Sequence changes in a minibinder against a putative neutral zinc metallopeptidase

The target was a putative neutral zinc metallopeptidase from Anaerococcus tetradius, possibly a single domain of it.

Target sequence: MQLLQRWRSDFTLAYVLAHEVGHHVQNQLGIIKQTSELRKKLSVTDYNRVSVAKELQADYFAGLFAYYLKEKGYLEAGDIEEAMNVASTIGDDRIQEMARRNVYVDSFTHGSSEQIKEAFELGFKYHDINHSMKFFDDL

Starting binder sequence: DEEVEEIIETLRDMAEAMKELLRELFGELGDPEAGENAVEGVEEIAEDRVEEIIEEAEEEEANQ

In silico complex, binder last:
């Protein structure tokens, strides 16, 4: 597969950008600082739940940005289904990398492919900041 | 070459749209300074991705 092939998809391009931008949003909301403080107090197992919530919130923001990009005309309706598949593939890529490196810590810091796809769907549906906080409600 | 330029232009256009959205979201939260900080983050991420795309295109040409 050609390296440029992954950048030709408007969804791959948008998702990669939006997920990382989501972490900058989290930083400005104070979430990065709060989760870092929790890391000092929690067991590895308990913190992995916090880490998963943080990453799922970034996937929510990816869905929020996808909604906005669709409204701006950069994405079509069929493109949203492709974006959900990209989100699922990103989860699978991290699982493959972990298996290849015999390291399981990264899988504890990210949700399953289904959780990632659901977080993206919720971000696209609600496209606001308030609903993004629900990933932390059950911790 | 022209394909690479089109990809980069698309990425930059999407980044501009995201910056506009961030200004709106944080403006509604009453924290426009946080909004501009997030916008700076988008600019950095977008240019890092542009650099990555250029490097990958150069590697593909070298491997032909």
């Amino acid at each position: 597969m050609q390296l440029l092939q992954r950048w030709r998809s408007d969804f791959t391009l948008a998702y990669v950008l939006a997920h990382e931008v989501g972490h900058h949003v989290q930083n400005q909301l104070g979430i990065i600082k709060q989760t870092s403080e929790l890391r000092k107090k929690l067991s590895v197992t308990d913190y992995n739940r916090v880490s998963v919530a943080k990453e799922l919130q970034a996937d929510y923001f990816a869905g929020l940005f996808a909604y906005y990009l669709k409204e701006k005309g950069y994405l079509e309706a069929g493109d949203i289904e492709e974006a959900m598949n990209v989100a699922s593939t990103i989860g699978d890529d991290r699982i493959q990398e972990m298996a290849r490196r015999n390291v399981y810590v990264d899988s504890f810091t990210h949700g399953s492919s289904e959780q990632i796809k659901e977080a993206f769907e919720l971000g696209f549906k609600y496209h606001d900041i308030n609903h993004s906080m629900k990933f932390f409600d059950d911790l | 070459d022209e394909e690479v330029e089109e990809i980069i232009e698309t990425l930059r256009d999407m980044a501009e749209a995201m910056k506009e959205l961030l200004r709106e979201l944080f403006g509604e939260l009453g924290d426009p300074e946080a909004g501009e900080n997030a916008v700076e983050g988008v600019e950095e991420i977008a240019e890092d991705r542009v650099e990555e795309i250029i490097e990958e295109a150069e590697e593909e040409e070298a491997n032909q």

All structures and binding effects described here were computed, and none was measured.

Relative to the starting design, E56D did not appreciably alter the predicted association with the target. In the binder's second helix, E56 had rested against target L3, formed a salt bridge with target R6 and hydrogen-bonded to target W7. Aspartate, with the same charge on a shorter side chain, made no lasting contact, and binder E60 also lost its hold on target L3. These interactions therefore seemed to contribute little. The starting design remained the incumbent, the best design so far and the basis for the next mutant.

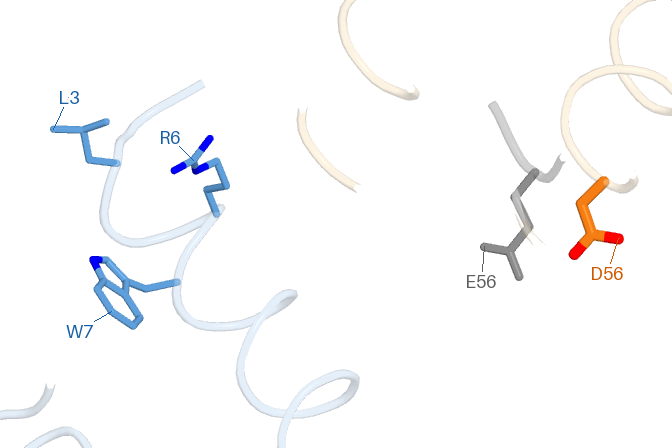
Binder change E56D beside target L3, R6 and W7, with the old side chain in gray, the new one in orange and target residues in blue. The close-ups each come from a single predicted structure, whose polar contacts are dashed; the description keeps to bonds found in a majority of the models.

In the A15N+E24D mutant, predicted recognition of the target was poorer than in the incumbent. Both positions lay in the binder's first helix. Residue 15 only grazed target L17 before and after, while residue 24 traded a marginal contact with target Y68 for a salt bridge with target K72. Elsewhere, binder L22 and L25 gained nonpolar contacts, but binder I7, F26 and E56 lost their interactions with target W7, L29 and R6, respectively. Asparagine and aspartate both favor helices less than the residues they replaced, which may have outweighed the new salt bridge. Neither change was tested alone, and both were dropped.

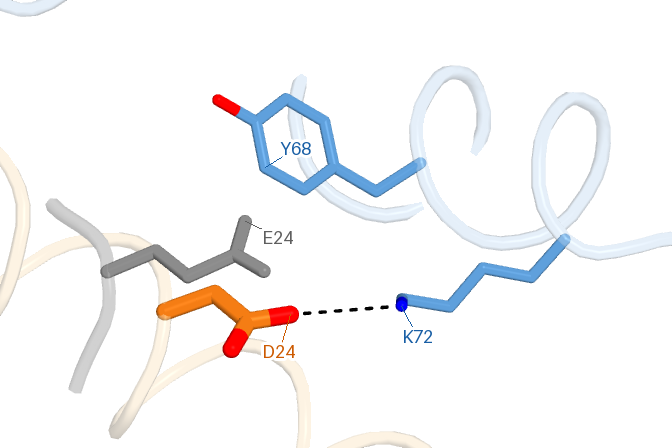
Binder change E24D with target Y68 and K72.

The computed binding verdict for A17V+A38L was an improvement over the incumbent. Both alanines had scarcely reached the target. In the first helix, binder V17 now lay against target L69, K72 and Y74, and in the second, binder L38 met target H24, V25 and Q28. The larger nonpolar side chains probably filled space that the alanines had left open, though their separate shares were unknown. The gain came despite the loss of a salt bridge between binder E20 and target K72. This mutant became the incumbent.

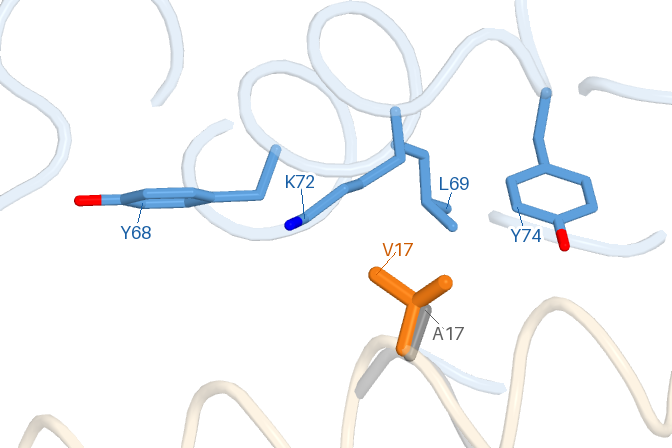
Binder change A17V among target Y68, L69, K72 and Y74.

Modelling indicated that if A57E+E60D were made, the incumbent's binding would probably be compromised. Near the end of the second helix, binder A57 had sat against target L4, and binder E60 had hydrogen-bonded to the backbone of target M1, Q2 and L3. Neither replacement held a stable contact, and binder E3 and I7 also parted from target R8 and W7. A charge may have been unwelcome beside the leucine, or the aspartate too short to reach the backbone, but the pair could not distinguish these explanations. The incumbent stayed.

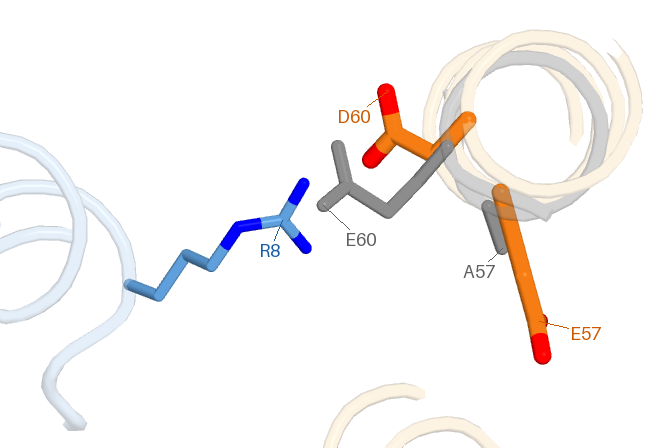
Binder changes A57E+E60D with target R8, the old binder superimposed on the new pose.

As far as binding the target went, R49M was predicted to be beneficial. In the incumbent's second helix, R49 had touched target V16 and formed a salt bridge with target E20. Methionine gave up that bridge and settled against target W7, V16 and L17. A flexible, uncharged side chain plausibly suited this aromatic and aliphatic patch better than arginine, whose charge is costly to shield from water. R49M was carried forward.

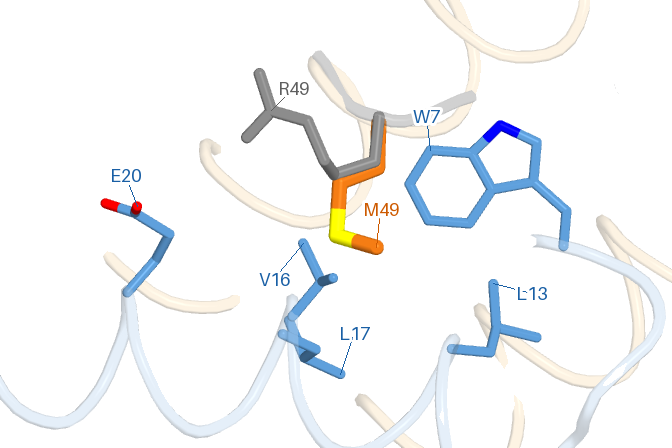
Binder change R49M with target W7, L13, V16, L17 and E20.

Relative to this new incumbent, E56D left the modelled association with the target about the same. This time the aspartate preserved the glutamate's interactions with target L3, R6 and W7, while small contacts came and went elsewhere. Since the outcome was similar whether aspartate kept or lost those interactions, they probably counted for little. The change was not kept.

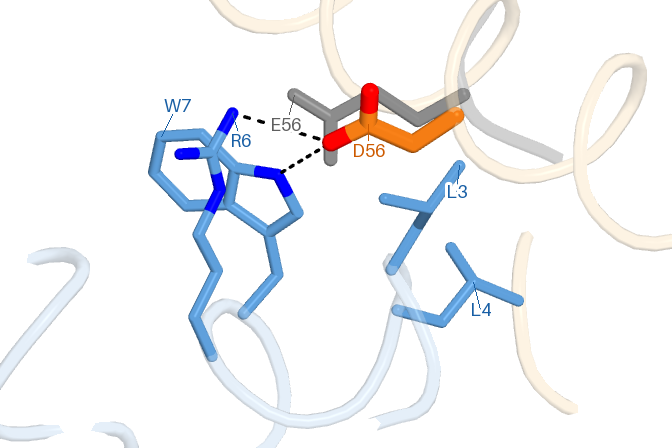
Binder change E56D with target L3, L4, R6 and W7.

In the T10R mutant, recognition of the target was predicted to be intact, though no better than in the incumbent. Binder T10, in the first helix, had leaned on target L13, whereas arginine formed a salt bridge with target D10. The exchange of a small nonpolar contact for a charge pair appeared to be roughly even, and threonine stayed.

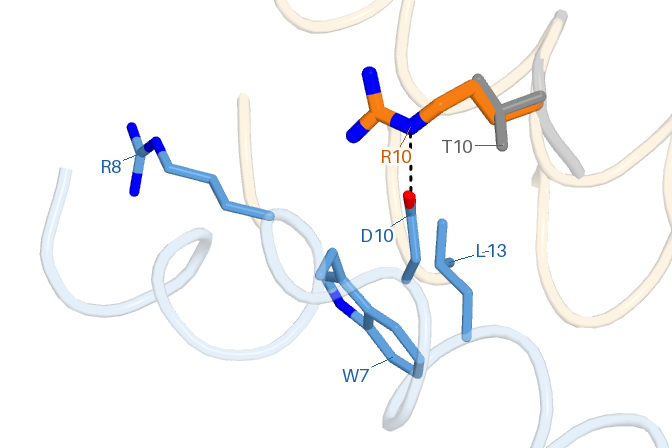
Binder change T10R near target W7, R8, D10 and L13.

For L22A+E56P, the predicted binding verdict was far worse than for the incumbent. Binder L22 had contacted target F65, and binder E56 had engaged target L3, R6 and W7. The mutant could not be placed reliably on the target, so there were no new contacts to interpret. Alanine may have left a gap beside the phenylalanine, and proline, which lacks a backbone amide hydrogen, may have disrupted the second helix. Either or both could have been responsible, and the pair was discarded.

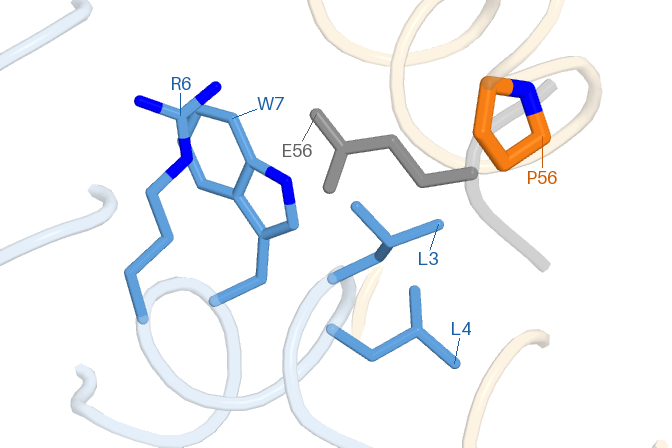
Binder change E56P with target L3, L4, R6 and W7, the mutant overlaid on the earlier design's pose.

If M18I+V42A were made, the prediction ran, binding would probably be improved over the incumbent's. In the first helix, binder I18 retained the methionine's contacts with target L17, A18 and F65 and added target V21. In the second helix, binder residue 42 had lain against that same valine, but as alanine it only brushed target L17 and V21. One side chain may thus have taken up room that the other released, although neither change was isolated. Binder N37 lost its hydrogen bond to target Q28, and binder L29 its contact with target I129. Both changes entered the incumbent.

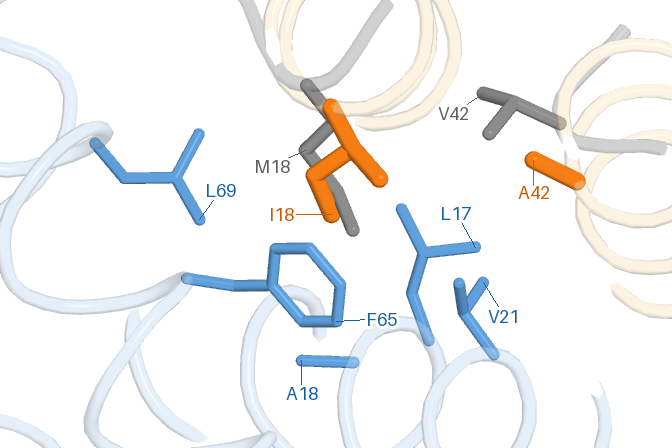
Binder changes M18I+V42A with target L17, A18, V21, F65 and L69.

For binding to the target, L21A+I45V was computed to be beneficial compared with the incumbent. Both side chains shrank yet kept their partners: target F65 and Y68 for binder A21 in the first helix, and target L17, E20, V21 and H24 for binder V45 in the second. Those contacts alone did not explain the gain. However, binder V17, L25 and L29 picked up contacts with target Y68, L64 and I129, respectively, suggesting that less bulk let the first helix seat more closely. The pair was carried forward.

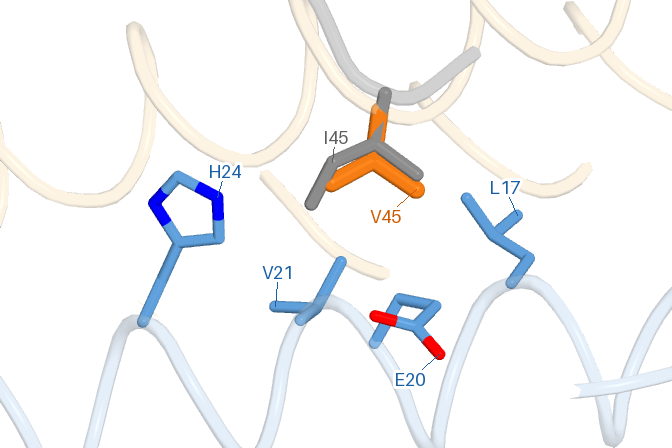
Binder change I45V with target L17, E20, V21 and H24.

Relative to the incumbent, E20Q+A21N made no clear difference to the predicted association. Binder E20 had been only just within reach of target K72, and glutamine found no regular partner. Binder N21 lay against target F65 and Y68 as alanine had, while binder A34 lost contact with target Q28. Position 21 apparently could accommodate a small polar residue, at least in this pairing. The incumbent was unchanged.

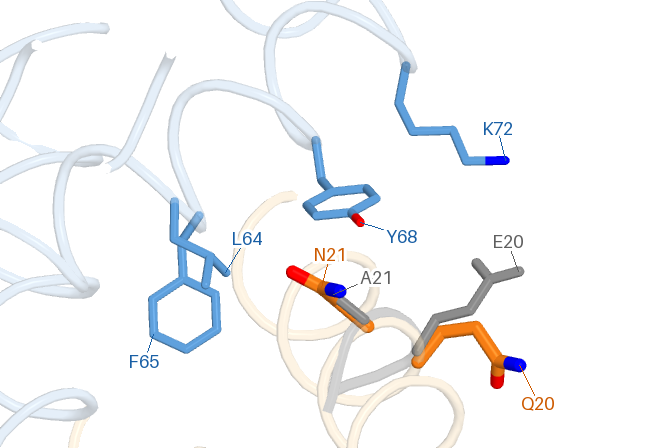
Binder changes E20Q+A21N with target L64, F65, Y68 and K72.

When T10R was made in the current incumbent, modelled recognition of the target was again intact. The arginine both lay against target D10 and formed a salt bridge with it, in place of the threonine's contact with target L13. Competition from water may have limited the value of the charge pair. The change was not adopted.

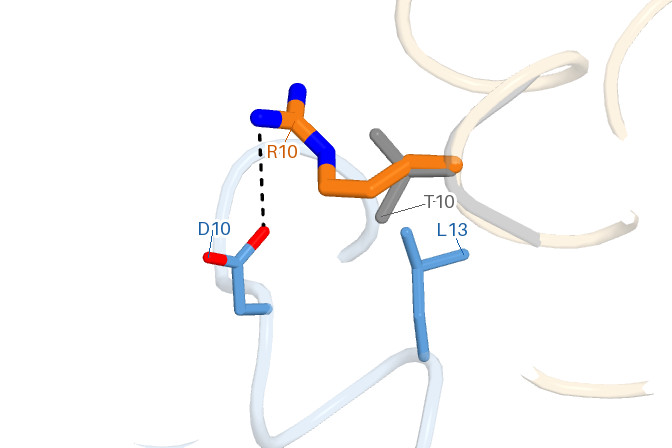
Binder change T10R with target D10 and L13.

The computed binding verdict for E56D, now made in this incumbent, was steady. Aspartate maintained the interactions with target L3, R6 and W7. Binder L25 gained a contact with target I129 and binder E60 a hydrogen bond to the backbone of target L4, without evident benefit. Either acidic residue seemed adequate here, and glutamate was retained.

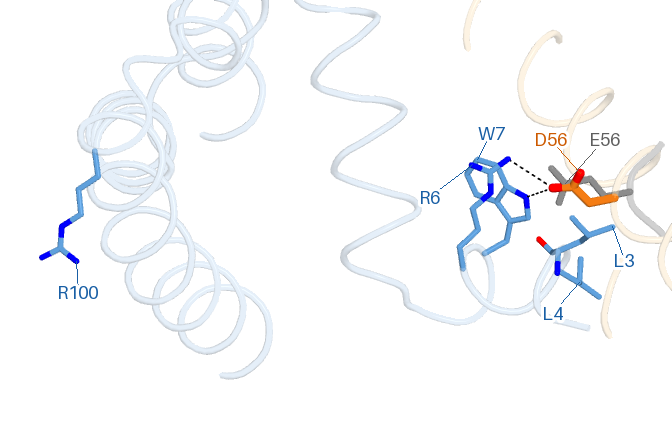
Binder change E56D with target L3, L4, R6, W7 and R100.

With E3P+E60Y in the incumbent, binding was expected to be essentially untouched. Proline removed the salt bridge from binder E3 to target R8. Tyrosine stayed against target M1 but lacked the glutamate's hydrogen bond to its backbone, and binder E56 gained some packing with target W7. The polar contacts at the binder's two ends thus seemed dispensable, and proline was probably tolerated because the first turn of a helix accepts it fairly readily. Neither change was kept.

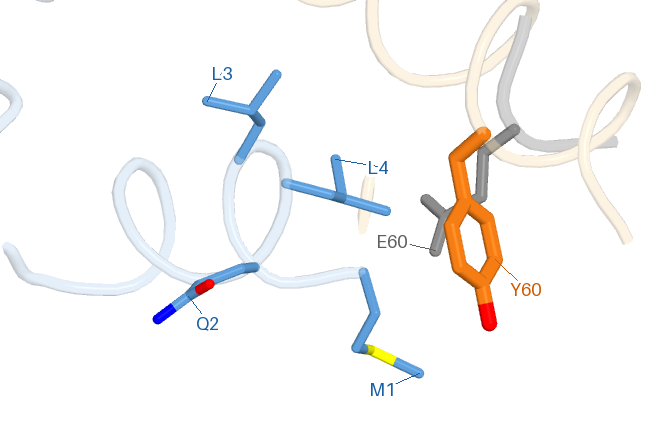
Binder change E60Y with target M1, Q2, L3 and L4.

As far as predicted binding went, E52Q+E56Y was neutral against the incumbent. Binder E52, in the second helix, had only skirted target R6, W7 and R101, and glutamine made no persistent contact. Binder Y56 gave up the salt bridge with target R6, lay against target L3, W7 and R101, and hydrogen-bonded to the backbone of target R101 and N102. Binder E60 also gained contacts with target Q2 and L3. The new interactions may simply have offset the old ones, and the incumbent stood.

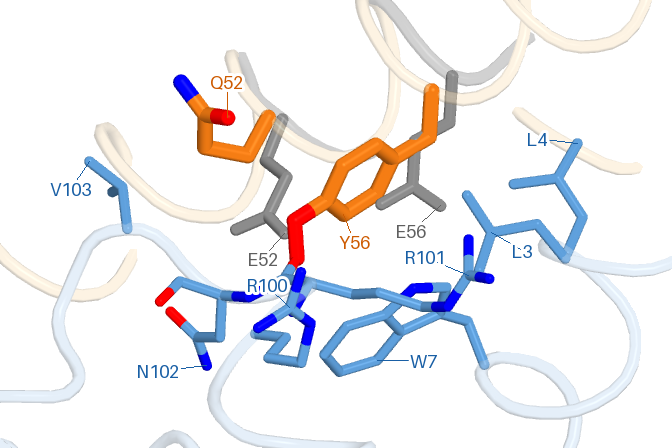
Binder changes E52Q+E56Y with target residues including L3, W7, R101 and N102.

Relative to the incumbent, E44R did not noticeably alter the computed association with the target. This second-helix position of the binder made only glancing contact with target H24 as either glutamate or arginine, which probably explained why reversing its charge mattered so little. The change was set aside.

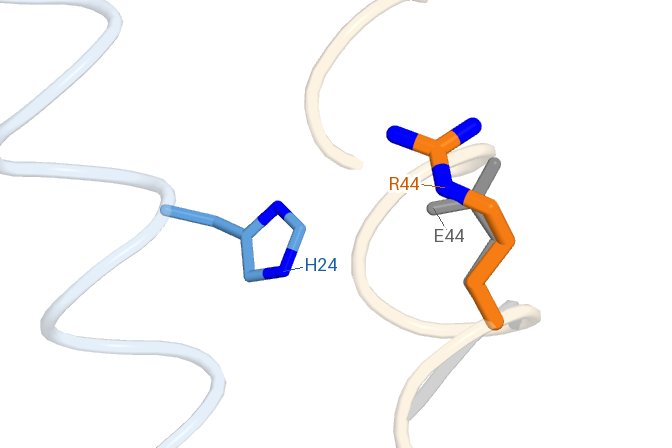
Binder change E44R beside target H24.

The best design overall carried A17V+M18I+L21A+A38L+V42A+I45V+R49M. It was predicted to bind far better than the starting design, and its interface was modelled with confidence.

Final binder sequence: DEEVEEIIETLRDMAEVIKEALRELFGELGDPEAGENLVEGAEEVAEDMVEEIIEEAEEEEANQ

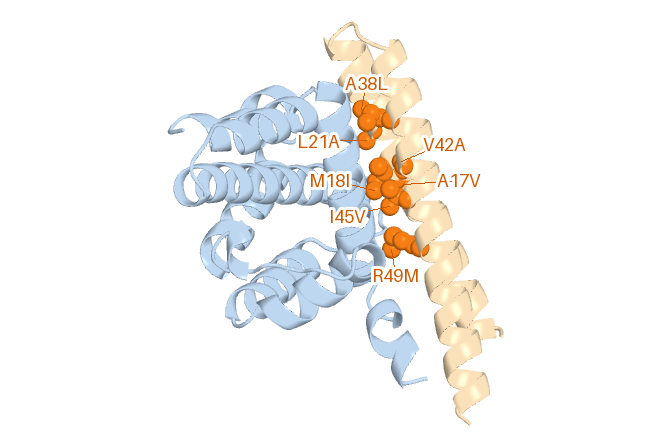
The whole final complex, with the target in pale blue, the binder in pale orange and the side chains that differ from the start as orange spheres.

The predictions favored a binder with a closely fitted nonpolar face across the middle of both helices. In the first helix, this meant binder M14 and V17 against the patch around target L69 and Y74, binder I18 against target L17, A18, V21 and F65, and binder L22 against target F65, with binder L25, F26 and L29 extending the surface. In the second, it meant a leucine at 38 for target H24, V25 and Q28, and a methionine rather than arginine at 49 for target W7, V16 and L17. Size mattered in both directions, as the favored designs grew at binder positions 17 and 38 but shrank to alanine at 21 and 42 and valine at 45. Only R49M was shown to help the predictions alone, and the other gains belonged to pairs.

The predictions gave little reward for reworking charged or polar contacts at binder positions 3, 10, 20, 44, 52 and 56. They argued against A15N+E24D, A57E+E60D and especially L22A+E56P. By inference from those pairs, they favored keeping nonpolar residues opposite target F65 and L4, and avoiding poor helix formers, above all proline, within the body of either helix.